The target was a carrier domain-containing protein.

Target sequence: MNELTITEVEEKIVQLVMNKLSLNEQPSRDDSLKALGLNSVQIVSFVISLEDTFHIAFEDEELHPDQFRTLERLFTLVKNKLTKTL

Starting minibinder sequence: SIPYADLSPDEKDTVKLRIMHPGIRETRRRFGVSEEMQQIILEIMSAILDRIAAILDRLGGKNQ

Backbone model:
């Protein structure tokens, strides 16, 4: 992560999630995003937003619904992808 | 191979995700679609896939 700290990565992810789900408050790290309204269209749209924001490209094997269940899972997915590009 | 109707809900969601993501990525690569057009295309893809899934579930239940 060249210019972004771990906190900045997490803040960008939270902003994207809140925008996609039209949330007024940040969910907790273990809240179910599916229960908050994350559907398949939103997941794919969100994946594209992540790829554009962080300049990464996810492989098919990295994409399954469990990765988008919670903010914690999502933080791990993105952080792992960013560290692999170094 | 496992028929679509026998997949779990998580497995069905995975199939849908793995069709939609490369589809929109290729469309963006080839045609340079706007963010608004991207959203419309994804909604259309999802609606089509949901219709196909319902047909496959009906045929699977009908055949069993």
């Amino acid at each position: 992560m060249n210019e972004l700290t771990i906190t900045e990565v997490e803040e960008k992810i939270v902003q994207l999630v809140m925008n996609k789900l039209s949330l007024n408050e940040q969910p907790s790290r273990d809240d179910s995003l599916k229960a908050l309204g994350l559907n398949s269209v939103q997941i794919v749209s969100f994946v594209i937003s992540l790829e554009d924001t962080f300049h990464i490209a996810f492989e098919d094997e990295e994409l399954h619904p469990d990765q988008f269940r919670t903010l914690e899972r999502l933080f791990t997915l993105v952080k792992n992808k960013l560290t692999k590009t170094l | 191979s496992i028929p679509y109707a026998d997949l779990s809900p998580d497995e069905k969601d995975t199939v849908k995700l793995r069709i939609m993501h490369p589809g929109i990525r290729e469309t963006r690569r080839r045609f340079g679609v706007s963010e608004e057009m991207q959203q419309i295309i994804l909604e259309i893809m999802s609606a089509i896939l949901d219709r196909i899934a319902a047909i496959l579930d009906r045929l699977g239940g009908k055949n069993q």

Nothing was measured in the lab: the structures were computed, and every effect was judged from the predicted interface.

## Round 1: I24L/L42S

Predicted affinity fell with I24L/L42S, one swap in each of the binder's first two helices. L24 kept the contact I24 had made with target I48 and added V44. L42, however, had rested against target V44 and S45, whereas serine only grazed V41 and S45. Binder Q39 gained a hydrogen bond to target K20, but binder K16, M20 and H21 lost their packing against target S40, V41 and V47, respectively. Removing a nonpolar side chain at 42 was a plausible cause, though neither swap was tested alone. The starting design remained the running best.

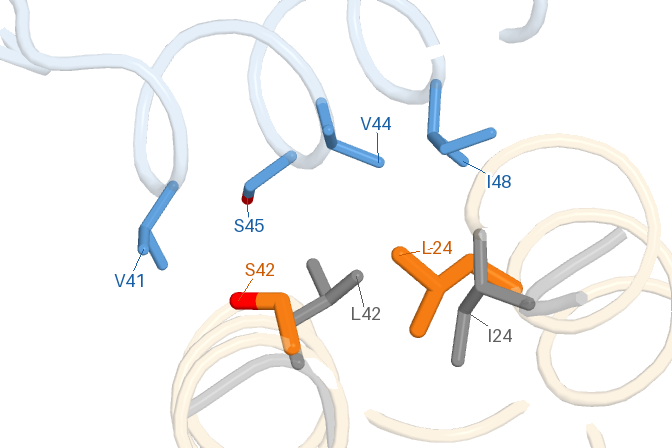
I24L/L42S near target V41, V44, S45 and I48, with old side chains gray, new ones orange and target residues blue. The close-ups each come from a single predicted structure, whose polar contacts are dashed; only those that persist from model to model count as bonds in the text.

## Round 2: D10T/L17I

The helix 1 pair D10T/L17I scored above the starting design. Position 10 stayed peripheral, brushing target P65 before and both H64 and P65 afterward. I17 kept leucine's contacts with target I43 and V44 and traded L63 for S40 and P65. Binder M20 shifted from target V41 to S40, and binder D13 eased away from target P65. The β-branched isoleucine may have fitted this largely nonpolar patch better, or removing a charge at 10 may have helped. Both swaps were carried forward.

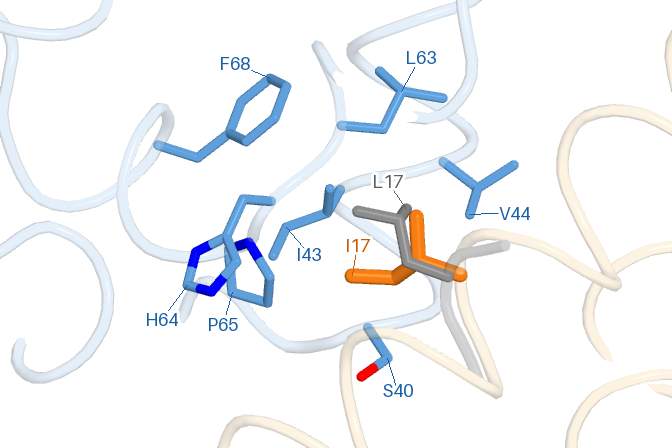
L17I among target S40, I43, V44, L63 and P65.

## Round 3: K16M

K16M, in helix 1, was expected to give a weaker binder and was dropped. Lysine had lain against target S40, which methionine hardly reached, although binder M20 regained target V41. A side chain with a polar tip probably suited the serine hydroxyl better.

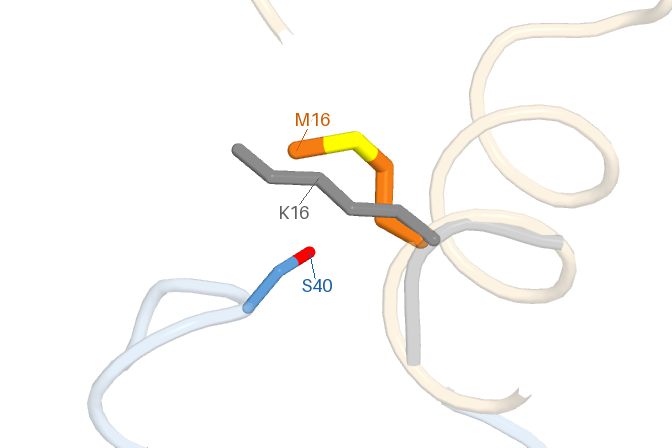
K16M beside target S40.

## Round 4: T14L

With T14L in helix 1, predicted affinity was about unchanged. Threonine had leaned on target P65, and the longer leucine reached H64 as well. The added contact brought no evident benefit, so T14 stayed.

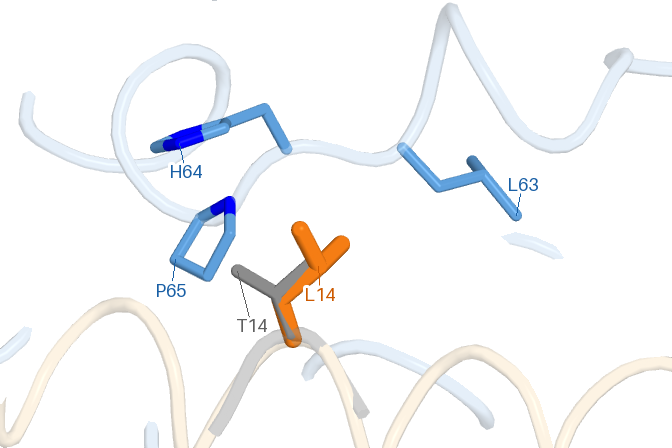
T14L near target L63, H64 and P65.

## Round 5: Q39S

The helix 2 swap Q39S scored about level with the running best. Glutamine had only skimmed target V41 and S45, and the shorter serine made no lasting contact, so there was apparently little to lose. The swap was not kept.

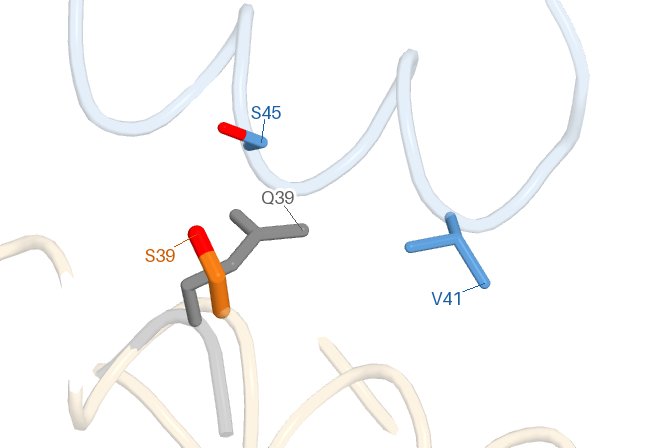
Q39S with target V41 and S45.

## Round 6: K62R

K62R left predicted affinity essentially where it was and was set aside. In this loop near the binder's C-terminus, neither positively charged side chain engaged the target consistently.

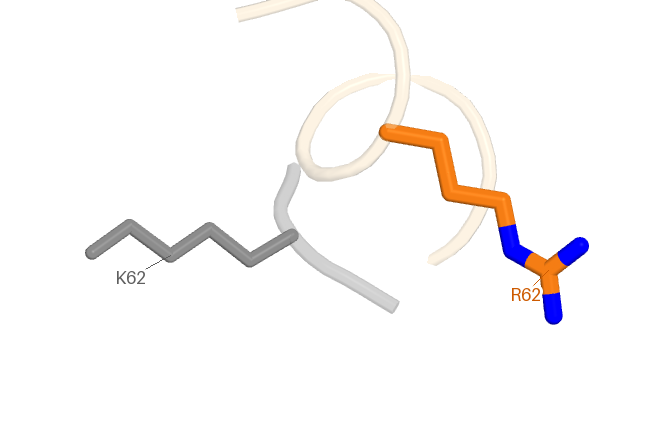
K62R, with the old binder laid onto the new pose and no target residue close enough to draw.

## Round 7: M20L

M20L was expected to bind about as well as the running best. From helix 1, methionine had covered target S40 and V44, while leucine covered V41 and V44. Either nonpolar side chain seemed adequate against V44, and M20 was retained.

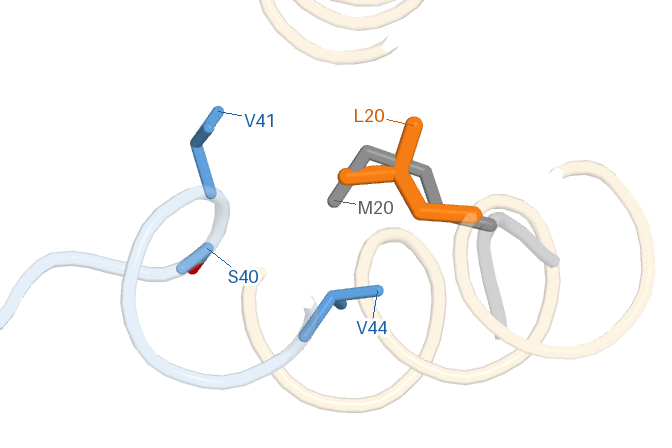
M20L beside target S40, V41 and V44.

## Round 8: I17S

Predicted affinity fell sharply with I17S. Isoleucine had nestled among target S40, I43, V44 and P65. The serine variant could not be placed reliably on the target, so its contacts were unknown. A small polar group presumably could not cover the hydrophobic patch, which pointed to this helix 1 position as an anchor. I17 stayed.

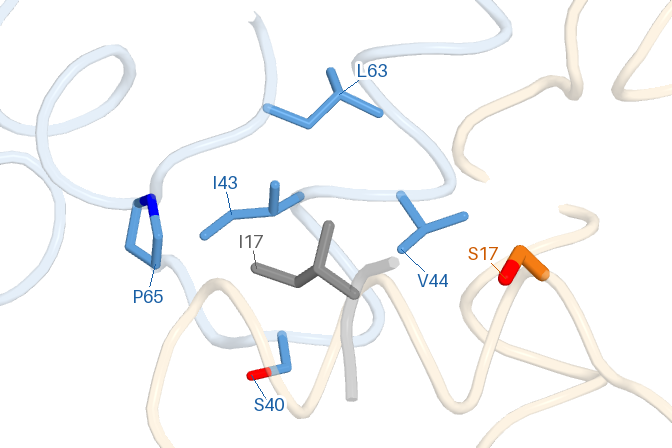
I17S laid onto the earlier design's pose, with target S40, I43, V44, L63 and P65.

## Round 9: D13L

With D13L in helix 1, predicted affinity rose. Aspartate had made only glancing contact with target K34, S40 and P65, whereas leucine settled against S40 and P65. Binder K16 gained a hydrogen bond to target S40 as binder I17 and M20 left that residue, and M20 picked up target V41. Leucine likely made a better neighbor for the nonpolar proline ring than a carboxylate, which is costly to strip of water. This variant became the running best.

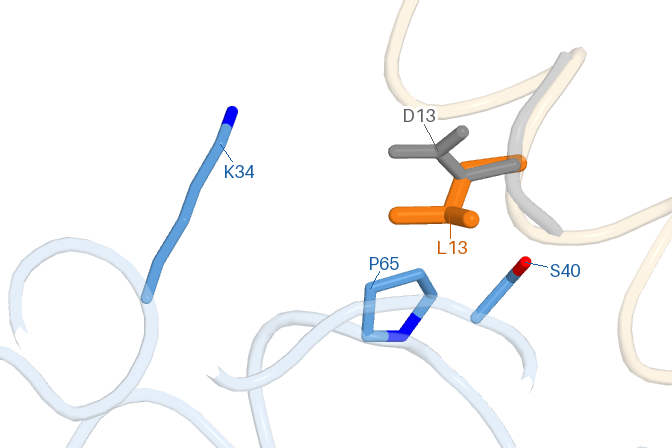
D13L near target K34, S40 and P65.

## Round 10: P22R

P22R was expected to make a stronger binder and was carried forward. Proline had formed no persistent target contact, while arginine reached target D60 in a salt bridge. Binder H21 also gained packing against target E51, and binder R25 a hydrogen bond to the backbone of target F58, though binder L13 lost target S40. The charge pair was a likely reason for the gain. Removing a proline, which cannot donate a backbone hydrogen bond, may also have steadied helix 1.

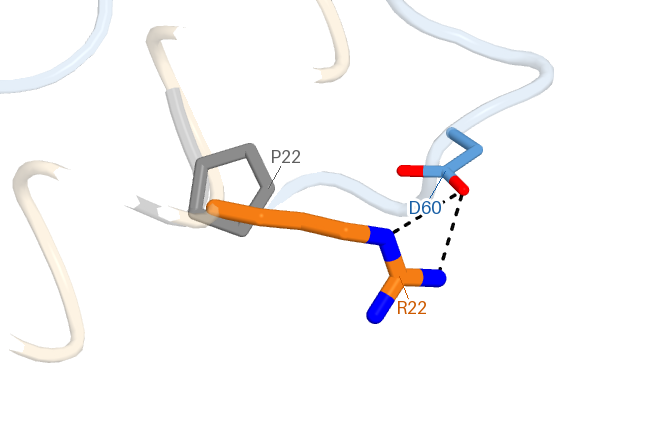
P22R with target D60.

## Round 11: H21N/R28L

H21N/R28L, both in helix 1, scored far below the running best and was discarded. H21 had sat against target V47, E51 and L63 and hydrogen-bonded to E51. R28 had lain along target I48 and formed a salt bridge with D52. No dependable bound arrangement emerged for the variant. Asparagine is smaller than histidine and leucine cannot pair with an acid, so either swap or both could have been responsible.

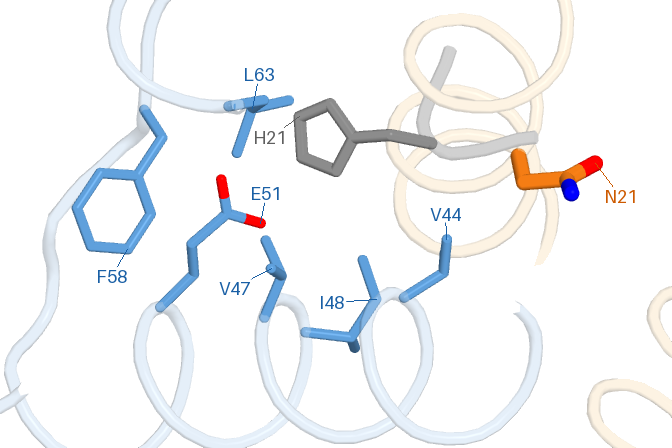
H21N laid onto the earlier design's pose, near target V47, E51, F58 and L63.

## Round 12: Q38V

Predicted affinity held steady with Q38V in helix 2. Glutamine had lightly brushed target S45 and I48, and valine kept no regular contact, suggesting those touches mattered little. The running best was unchanged.

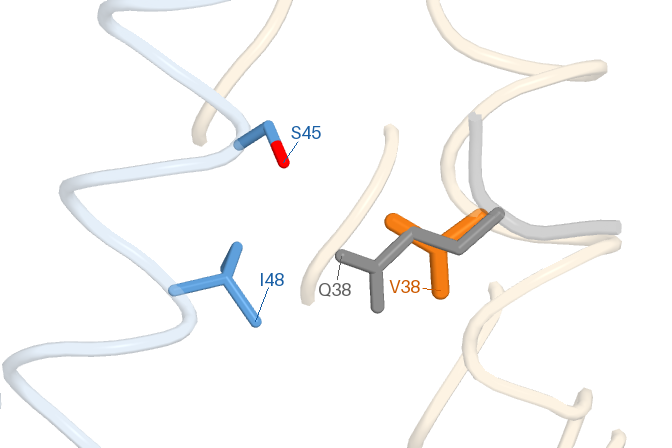
Q38V with target S45 and I48.

## Round 13: T10E

T10E scored on a par with the running best and was not adopted. Threonine, in helix 1, had just reached target H64 and P65. Glutamate lay against H64 and hydrogen-bonded to it, but also approached the negatively charged target D66. Repulsion may have cancelled the benefit of the new bond.

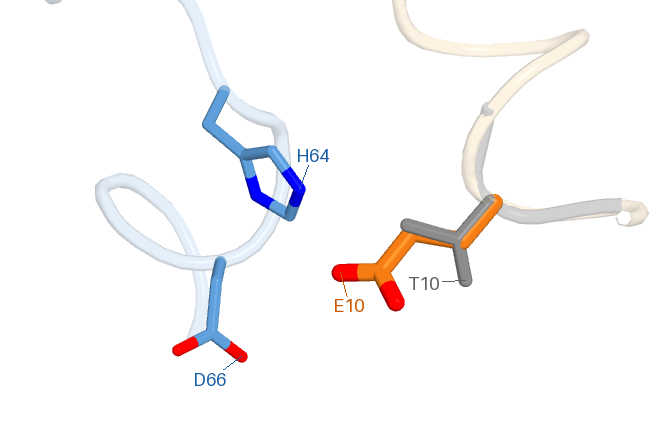
T10E near target H64 and D66.

## Round 14: Q38E

Q38E made no appreciable difference to predicted affinity. Of glutamine's faint contacts with target S45 and I48, glutamate retained only the latter. As with valine, the result fitted a position on the rim of the interface, and Q38 stayed.

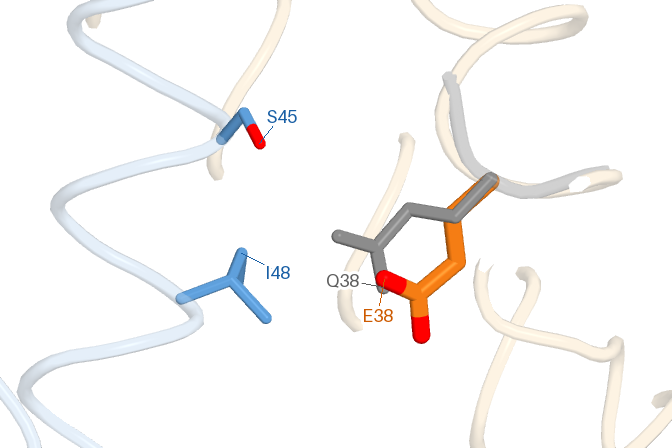
Q38E with target S45 and I48.

## Round 15: R18H/I24F

The helix 1 swaps R18H/I24F were expected to give a much weaker binder and were not kept. R18 had rested on target D60 and hydrogen-bonded to its backbone, while I24 had met target I48. The variant's placement was too uncertain to read contacts from. A bulky phenyl ring may have crowded I48, but the loss of arginine could also have contributed.

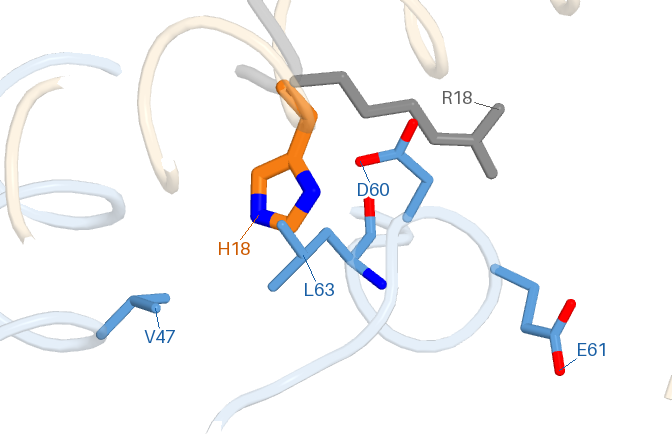
R18H laid onto the earlier design's pose, with target V47, D60, E61 and L63.

## Round 16: R18H/L42F

R18H/L42F scored below the running best and was dropped. H18 preserved arginine's contacts with target D60 and added a hydrogen bond to the backbone of target L63. In helix 2, F42 covered target V44 and S45 as leucine had, and binder L13 regained target S40. These contacts did not explain the decline. Since histidine could be accommodated here, I24F looked the likelier source of the steeper fall in round 15, though none of these swaps was isolated.

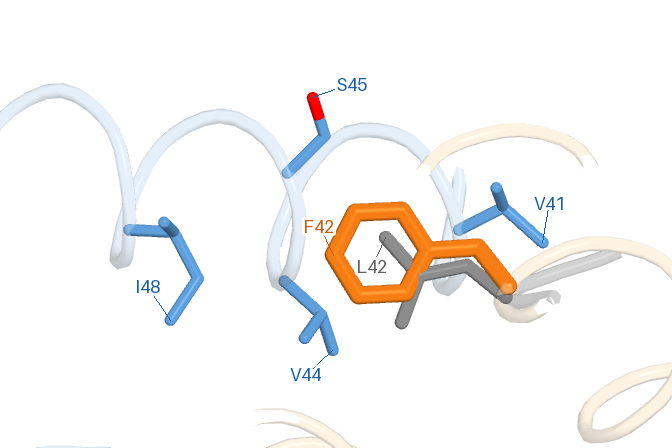
L42F among target V41, V44, S45 and I48.

## The final design

The overall best was the round 10 design, which carried D10T/D13L/L17I/P22R. It scored far above the start, and its interface was predicted with confidence.

Final sequence: SIPYADLSPTEKLTVKIRIMHRGIRETRRRFGVSEEMQQIILEIMSAILDRIAAILDRLGGKNQ

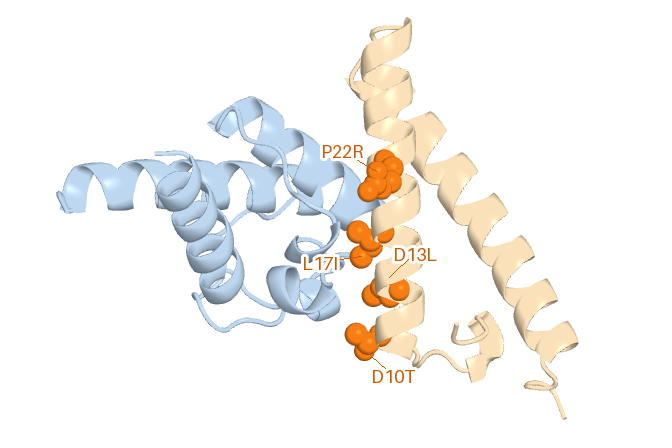
The whole final complex, with the target pale blue, the binder pale orange and side chains that differ from the start as orange spheres.

## What this target wants

The predictions favored a nonpolar core supplied mostly by binder helix 1. Its clearest anchor was I17, against target I43, V44 and P65. Around it, the binder did well with leucine at 13 on target P65, methionine or leucine at 20 on target V44, isoleucine at 24 on target I48, and leucine at 42, from helix 2, on target V44 and S45.

They also favored positive charges and hydrogen-bond donors facing the target's acids. Binder R18 and R22 met target D60, binder H21 and R25 met target E51, and binder R28 met target D52, though only R22 was tested by a single swap. Binder K16 hydrogen-bonded to target S40, and binder E35, never varied, paired with target K20.

The predictions argued against serine at 17 and methionine at 16, and against keeping aspartate at 13 or proline at 22. I24L/L42S, H21N/R28L, R18H/I24F and R18H/L42F were disfavored as pairs. Binder positions 10, 14, 38, 39 and 62 tolerated the single swaps tried, with no gain in predicted affinity.